Side-chain replacements in a nanobody designed against a putative Neptunomonas pterin-4-alpha-carbinolamine dehydratase

Target sequence: MSLEQKTCEACRADAPRVEGDALLHYLEQVSQWTLIDESTEAKISRVYTFADFATAWSFVDKVAALAEAEDHHPKLILEWGKVEVCWWTHKITGLHQNDFICAAKTDRIFAQSTDTES

Starting nanobody sequence: EVQLVESGGGLVQAGGSLRLSCVASGITLENLILAWYRQPPGNERDWVATIFGRLKWYADSVKGRFTVSRDNAKNTLYLQMNSLEPEDTATYYCWDHNNKIWGQGTLVTVSS

Structure prediction before any mutation:
């Protein structure tokens, strides 16, 4: 089962972080996402580009809907022609499998938007 | 050309310490995802430690005994190994995840 087909699970405060070899394995599955070190808190981020603000905004709405459906919420930065999406799990101050599941689903949302416009 | 060259391996008694170095050329190690792996005799490579920025991760078997670090000025990745056990005997490799490059390895033998 690919990441985009999985559903986020409730995360306990004592859940183990995705680290080490597992981290490297997940990063390869979402290869366009960048690992970020912010105040010793690991996060993953991707910048998506669009033709204009309205198209970028529509994408943000779809990612927000995903976040509500999965009960897991990202940082979103919307600019003209750009959206930055950042996933991490605040409860464990780092990365959980859910962050990679949501990253893969975010990629799917983007891919579907570009496919319907061609 | 990108190269990673490990050094610092050798024979050490149980309870001892070693410091491994991995010197990079052709790339700058800063902002790369770097790791140490080890391959015990007759076995597959096992993950040991990863470093990215200030973030560090360790395999349970080495946590508290090993420390990974990077010196950007010397373009060198380090693995400080303390309280060594015979089970730590292996060839140790550094790994650049971003460029998918392995070093050639350095042998560590821990005698009882």
């Amino acid at each position: 089962m690919s990441l985009e087909q999985k559903t986020c699970e409730a995360c306990r405060a004592d859940a183990p972080r995705v680290e080490g070899d597992a981290l490297l394995h997940y990063l390869e599955q979402v290869s366009q996402w960048t690992l970020i070190d912010e105040s010793t808190e690991a996060k993953i981020s991707r910048v998506y580009t669009f033709a204009d603000f309205a198209t970028a905004w529509s994408f943000v709405d779809k990612v927000a809907a995903l976040a509500e459906a999965e009960d897991h919420h990202p940082k979103l930065i919307l600019e003209w022609g750009k959206v930055e999406v950042c996933w991490w799990t605040h409860k464990i101050t780092g990365l959980h499998q859910n962050d990679f599941i949501c990253a893969a689903k975010t990629d799917r949302i983007f891919a579907q938007s570009t496919d319907t416009e061609s | 050309e990108v190269q990673l060259v490990e050094s610092g391996g050798g024979l050490v008694q149980a309870g001892g310490s070693l410091r491994l170095s991995c010197v990079a050329s052709g790339i700058t190690l800063e902002n790369l995802i770097l790791a140490w792996y080890r391959q015990p005799p007759g076995n597959e490579r096992d993950w040991v430690a990863t470093i990215f920025g200030r973030l560090k991760w360790y395999a349970d078997s080495v946590k508290g005994r090993f420390t990974v670090s990077r010196d950007n000025a010397k373009n060198t990745l380090y693995l400080q190994m303390n309280s060594l056990e015979p089970e730590d005997t292996a060839t140790y490799y550094c790994w650049d995840h971003n460029n998918k490059i392995w070093g050639q390895g350095t042998l560590v033998t821990v005698s009882s």

The site on the dehydratase comprised a helical stretch from Asp21 to Glu28, the preceding loop residues Glu19 and Gly20, and a strand-and-loop segment from Leu35 to Ala42. It mixed leucines with acidic side chains. Both chains are numbered sequentially, without an antibody numbering scheme. All structures and effects on binding were computed, and none was measured.

Initially, the binder's Ile33, Phe52, Arg54 and Leu55 met the strand-and-loop segment, while its Tyr37, Trp47, Trp57, His97 and Lys100 met the helix and preceding loop. Each mutant was made from, and compared with, the best design so far, termed the incumbent.

Carrying His97→Phe in CDR3, the binder was predicted to bind better than the starting design. Histidine had lain against target Leu24 and Glu28. Phenylalanine kept both contacts and reached Leu27, and binder Trp57 gained a contact with target Gly20. The larger, nonpolar ring probably suited the helix's leucines better. This mutant became the incumbent.

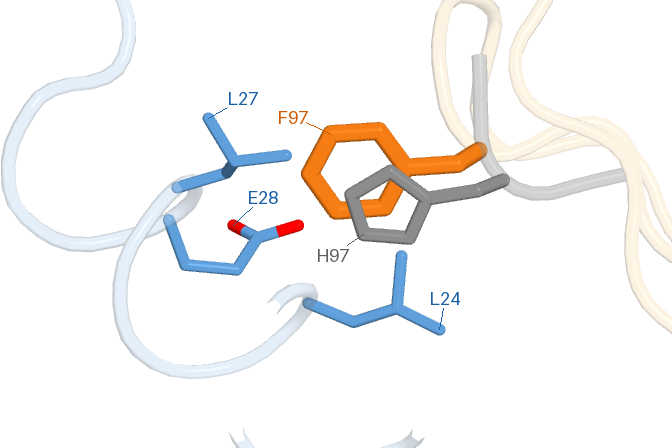
His97→Phe beside target Leu24, Leu27 and Glu28, with the old side chain in gray, the new one in orange and target residues in blue. Dashes in these pictures mark polar contacts in a single prediction; the discussion ignores those that don't recur across predictions.

Introduced together, Phe52→Tyr in CDR2 and Phe97→Met greatly impaired predicted binding. Phe52 had rested on target Leu35, Ile36 and Asp37, and Phe97 on the helix. The mutant could not be placed reliably, so its contacts were unknown. Either the added hydroxyl or the loss of a rigid ring could have been responsible.

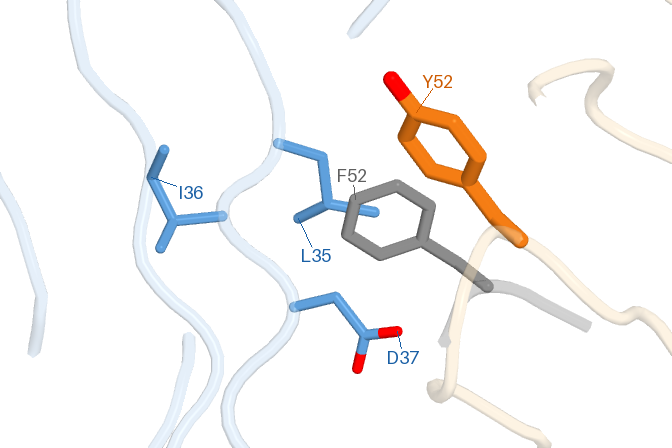
Phe52→Tyr with target Leu35, Ile36 and Asp37.

The effect of Ile33→Thr in CDR1 with Leu55→Trp in CDR2 was a sharp reduction in modelled binding. Ile33 had touched target Leu35, and Leu55 had lain against Asp37, Thr40 and Ala42. No dependable complex emerged. Threonine offered less nonpolar surface and tryptophan demanded more room, but their effects could not be separated.

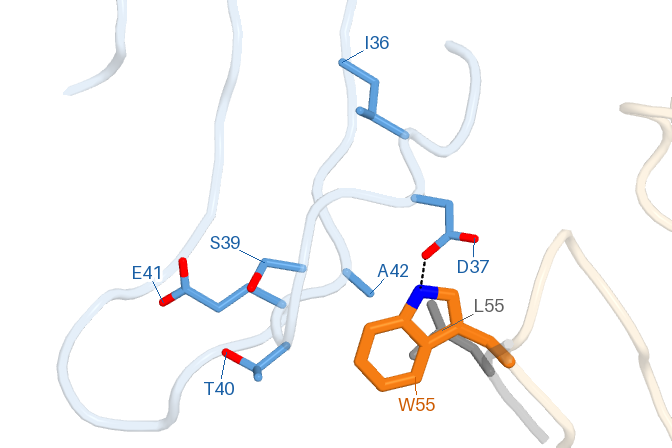
Leu55→Trp with target Ile36, Asp37 and Ser39 through Ala42.

For the mutant combining Phe52→Tyr with Trp95→Phe in CDR3, predicted binding was worse. Trp95 had made no persistent target contact, which cast suspicion on the hydroxyl added near the target strand. However, the binding geometry was uncertain, and Trp95 might have supported the binder's own structure.

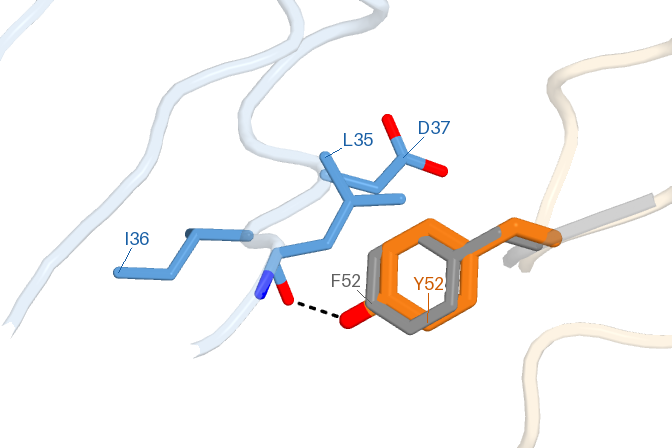
Phe52→Tyr, from the mutant also bearing Trp95→Phe, near target Leu35, Ile36 and Asp37.

With Phe52→Asp alone, predicted affinity fell steeply. No convincing arrangement of the chains was found. The replacement removed the ring that had covered target Leu35 and Ile36 and introduced a negative charge where Asp37 had been a neighbor, so lost packing and repulsion were both plausible causes.

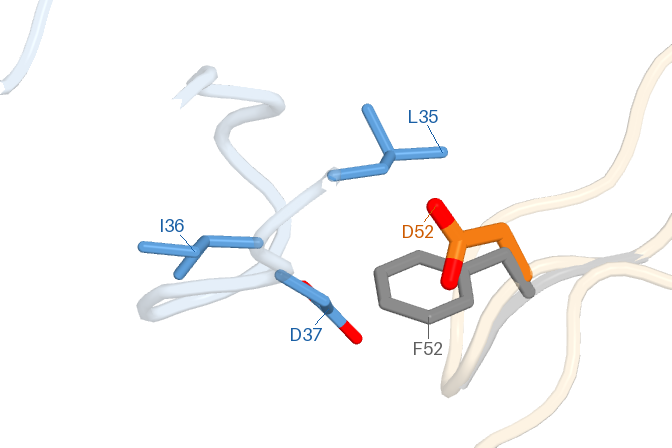
Phe52→Asp laid onto the earlier design's pose, with target Leu35, Ile36 and Asp37.

Bearing Ile33→Met, the binder was expected to bind far worse than the incumbent. Its position on the target became uncertain. Since methionine is also nonpolar, the contact with target Leu35 apparently depended on shape, with compact, branched isoleucine fitting better than a longer, flexible chain.

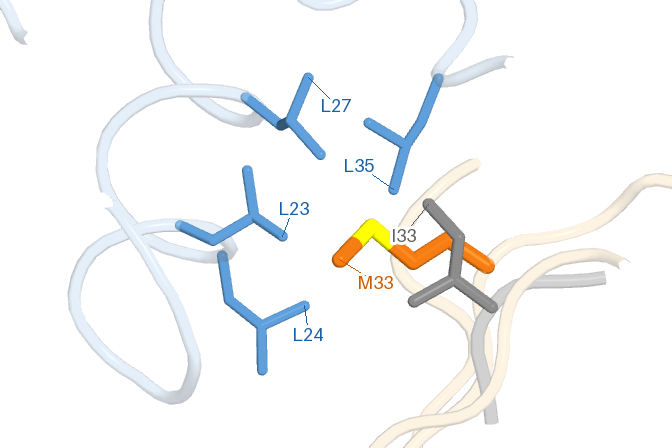
Ile33→Met with target Leu23, Leu24, Leu27 and Leu35.

Placed in the incumbent, Ile33→Phe and the CDR2 replacement Trp57→Asn severely weakened computed binding. Ile33 had met target Leu35, while Trp57 had covered Glu19, Gly20 and Leu23. The pair added bulk at one position and removed it at the other, and without a trustworthy model of the complex neither could be singled out.

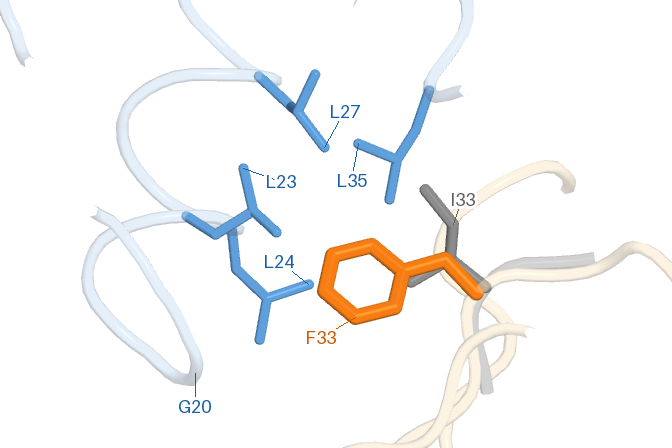
Ile33→Phe with target Gly20, Leu23, Leu24, Leu27 and Leu35.

Leu55→Glu by itself greatly reduced predicted binding. Leucine had packed against target Asp37, Thr40 and Ala42, whereas glutamate's contacts could not be established. A carboxylate was probably ill suited to a segment already carrying Asp37, Glu38 and Glu41, and it also sacrificed nonpolar surface.

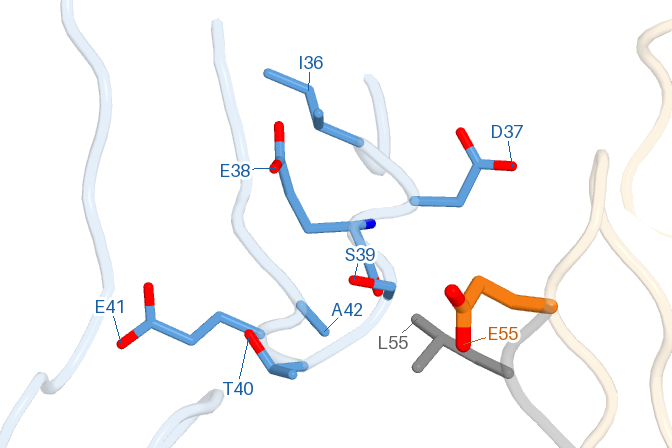
Leu55→Glu with the target segment from Ile36 to Ala42.

For the CDR2 mutant with Gly53→Asn and Arg54→Leu, modelled binding was essentially unchanged. In the incumbent, Arg54 had formed a salt bridge and a backbone hydrogen bond with target Asp37 and had touched Thr40. Leu54 only grazed Asp37, as did both glycine and asparagine at position 53. The contacts did not explain why these losses cost so little. The incumbent was retained.

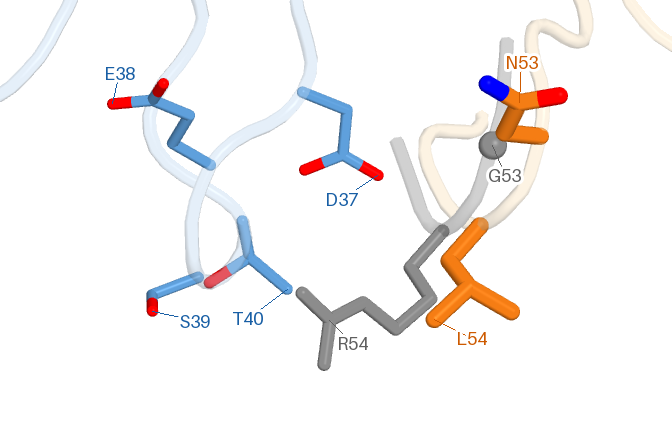
Gly53→Asn and Arg54→Leu with target Asp37, Glu38, Ser39 and Thr40.

Under Phe52→Ile and Trp57→Leu together, predicted affinity dropped markedly. The two rings had covered target Leu35 to Asp37 and Glu19, Gly20 and Leu23, respectively. The mutant had no well-defined placement. Both new residues were hydrophobic, suggesting that size or shape mattered at one or both positions.

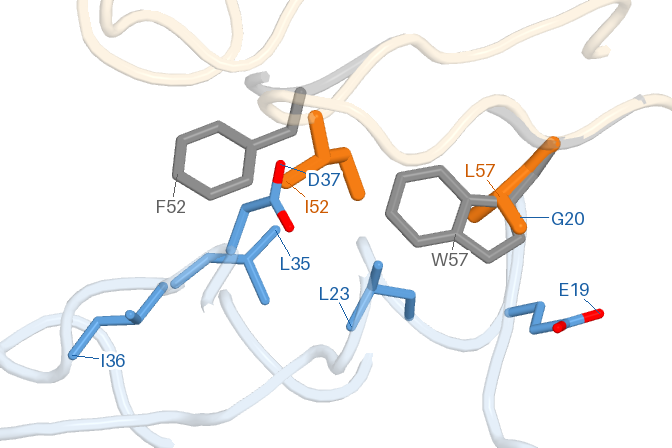
Phe52→Ile and Trp57→Leu laid onto the earlier design's pose, with target Glu19, Gly20, Leu23 and Leu35 through Asp37.

Carrying Gly53→Gln and Lys56→Ile in CDR2, the binder was predicted to bind far better. Glutamine packed against target Asp37, which glycine had scarcely reached, and binder Trp57 gained a hydrogen bond to target Glu19. Neither residue at position 56 contacted the target consistently. Glutamine's length may have closed a gap that asparagine had left, while the β-branched isoleucine may have steadied the loop, but neither was tested alone. Both were carried forward in the new incumbent.

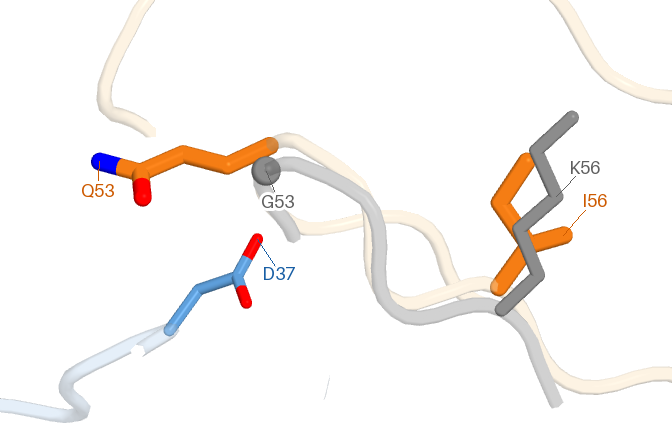
Gly53→Gln and Lys56→Ile with target Asp37.

Introduced into this incumbent, Leu55→Gly and Trp57→Ile strongly impaired modelled binding. No reliable complex was obtained. Glycine left no side chain to meet target Asp37, Thr40 and Ala42 and may have loosened the loop, while isoleucine could not donate tryptophan's hydrogen bond to Glu19.

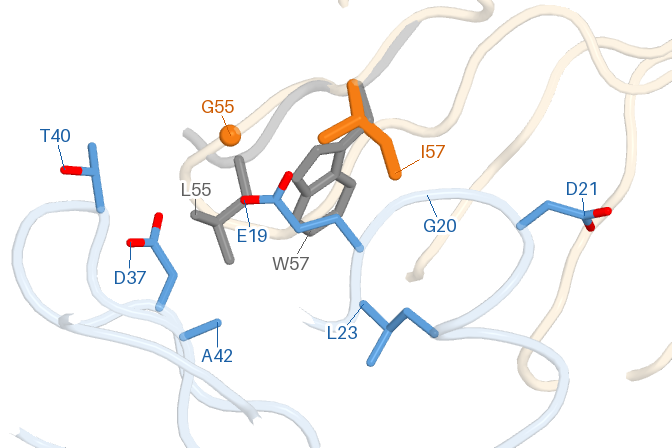
Leu55→Gly and Trp57→Ile laid onto the earlier design's pose, with target Glu19, Gly20, Asp21, Leu23, Asp37, Thr40 and Ala42.

The effect of Thr50→Gly in CDR2 with Phe97→Ile was a large decrease in predicted binding. Thr50 had only brushed target Gly20 and Leu24, whereas Phe97 had spanned Leu24, Leu27 and Glu28. Although the new contacts were unresolved, both replacements removed volume facing the helix and may have left it poorly covered.

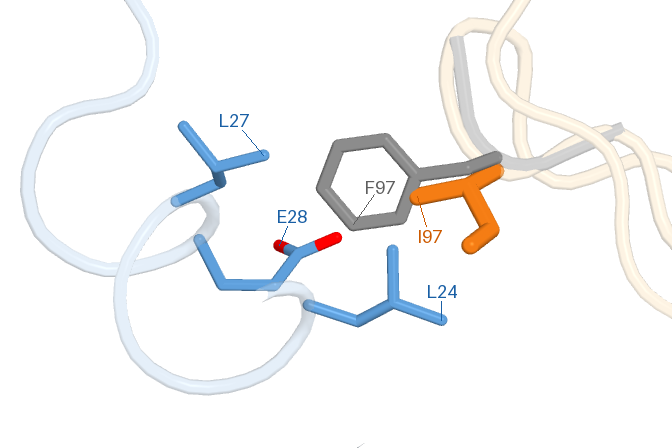
Phe97→Ile laid onto the earlier design's pose, with target Leu24, Leu27 and Glu28.

For the Phe97→His reversion, computed binding was weaker. Histidine touched target Leu24 and Glu28 and hydrogen-bonded to the latter, but it lost Leu27. As in the first mutant, nonpolar coverage of the leucines appeared preferable, even at the expense of a polar bond to the glutamate.

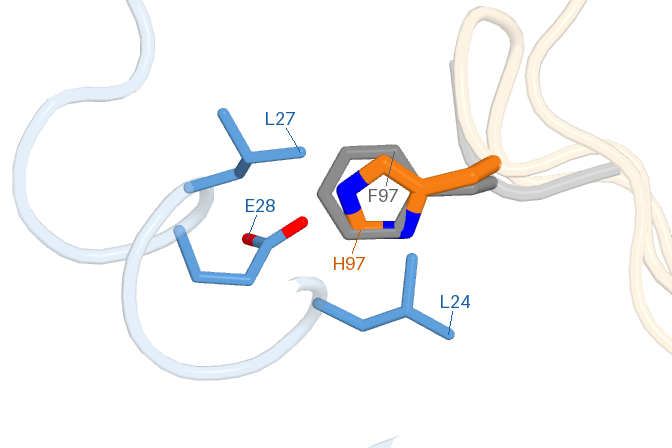
Phe97→His with target Leu24, Leu27 and Glu28.

With Phe52→Val and Phe97→Asn, expected affinity declined sharply. The binder could not be positioned with confidence. Small side chains had replaced one ring on the target strand at Leu35 to Asp37 and another on the helix at Leu24, Leu27 and Glu28, probably thinning the packing on both.

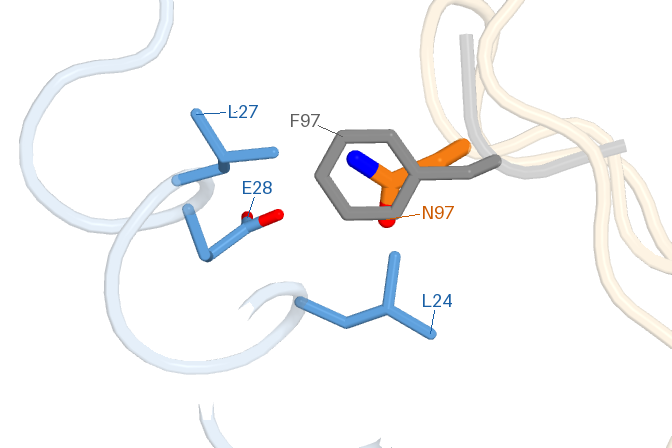
Phe97→Asn with target Leu24, Leu27 and Glu28.

Bearing Phe52→Tyr and Leu55→Arg, the binder was predicted to bind much worse. Both original residues had touched target Asp37, and arginine might in principle have paired with it, but no credible complex resulted. Every mutant containing Tyr52 had now lost ground, although always with a second replacement, so arginine's own effect remained unknown.

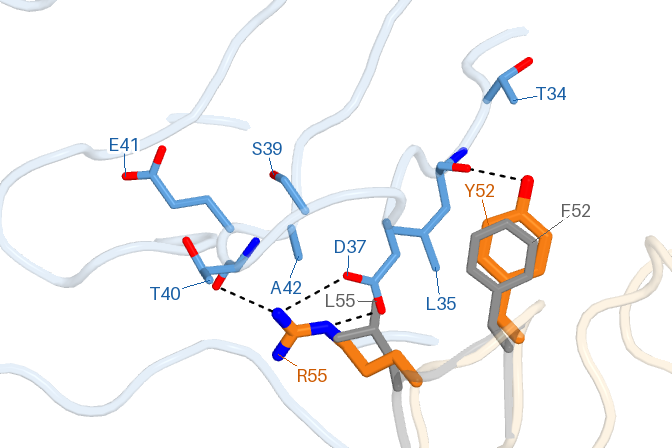
Phe52→Tyr and Leu55→Arg with target Thr34, Leu35, Asp37 and Ser39 through Ala42.

Placed in the incumbent, Ile56→Leu and Phe97→Asn greatly weakened modelled binding. Asn97 retained target Leu24 but lost Leu27 and Glu28, consistent with a need for a large nonpolar side chain there. Position 56 still made no regular target contact, yet the hydrogen bond from neighboring Trp57 to target Glu19 disappeared, so an indirect contribution from Leu56 was also possible.

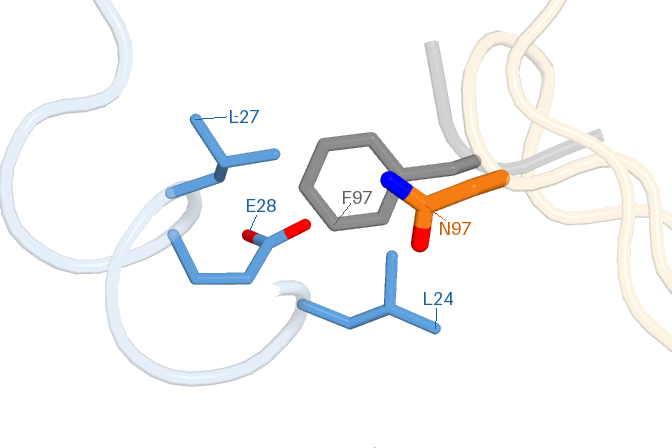
Phe97→Asn, from the mutant also bearing Ile56→Leu, near target Leu24, Leu27 and Glu28.

Thr50→Met together with Trp57→Asn increased predicted binding. Methionine packed against target Gly20, Leu23 and Leu24, where threonine had made only glancing contact. Asn57 stayed against Glu19 and Gly20 and hydrogen-bonded to the Gly20 backbone, giving up tryptophan's contact with Leu23 and its bond to Glu19. Binder Tyr37 also lost its hydrogen bond to target Asp21.

Methionine apparently took over the coverage of Leu23, and the smaller asparagine may have made room for it. The earlier loss with Asn57 might therefore have reflected the absence of Met50 or the presence of Phe33. This mutant became the incumbent.

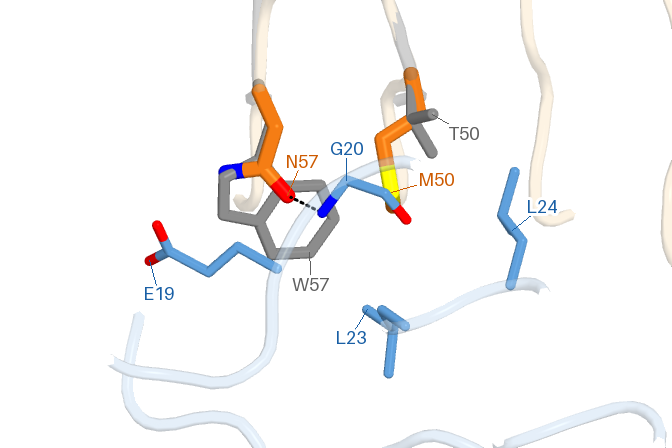
Thr50→Met and Trp57→Asn with target Glu19, Gly20, Leu23 and Leu24.

For the mutant with Ile33→Phe and Arg54→Tyr, predicted binding was far worse. Its contacts could not be assigned. Ile33 had touched target Leu35, and Arg54 had bonded to Asp37. Because arginine had once been removed at little net cost, crowding by Phe33 seemed the likelier cause, although tyrosine could not be excluded.

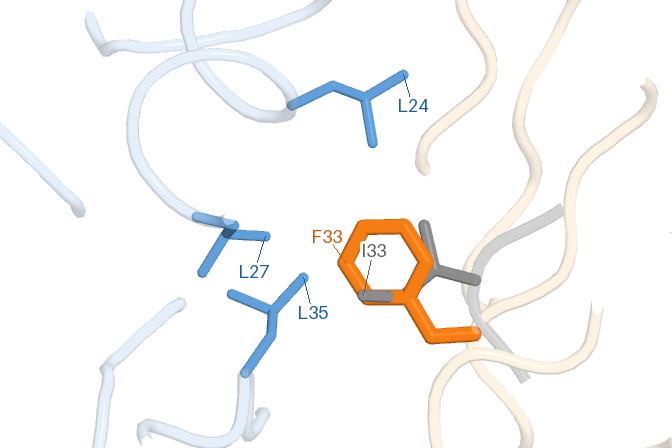
Ile33→Phe with target Leu24, Leu27 and Leu35.

The best design overall thus carried Thr50→Met, Gly53→Gln, Lys56→Ile, Trp57→Asn and His97→Phe. Its interface was modelled with confidence, and it was predicted to bind far better than the starting nanobody.

Final nanobody sequence: EVQLVESGGGLVQAGGSLRLSCVASGITLENLILAWYRQPPGNERDWVAMIFQRLINYADSVKGRFTVSRDNAKNTLYLQMNSLEPEDTATYYCWDFNNKIWGQGTLVTVSS

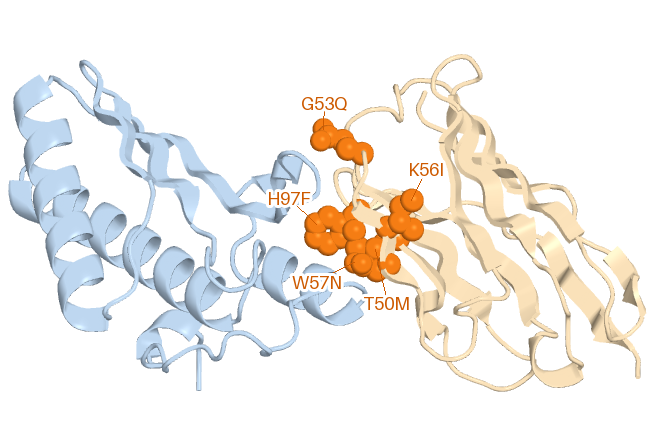
The final complex, with the target in pale blue, the binder in pale orange and side chains differing from the start as orange spheres.

The predictions favored closely fitted nonpolar coverage of both parts of the site. On the target helix, binder position 97 did best with phenylalanine across Leu24, Leu27 and Glu28. Met50 covered Gly20, Leu23 and Leu24 in partnership with a small hydrogen-bonding Asn57, while framework Trp47, never varied, lay against Gly20 and Asp21. On the target strand and loop, the preferred binder residues were branched Ile33 against Leu35, aromatic Phe52 over Leu35 to Asp37, and aliphatic Leu55 against Asp37, Thr40 and Ala42. Neutral Gln53 beside target Asp37 was favored together with Ile56, and Arg54 supplied a salt bridge that appeared dispensable in the one pairing with Asn53.

The predictions disfavored acidic side chains at binder positions 52 and 55, methionine at 33, and histidine at 97. Every other mutant that replaced Ile33, Phe52, Leu55 or Phe97 also fared worse, though only in combinations. Despite the site's many acidic residues, the models gave little reason to trade nonpolar packing for polar bonds to them.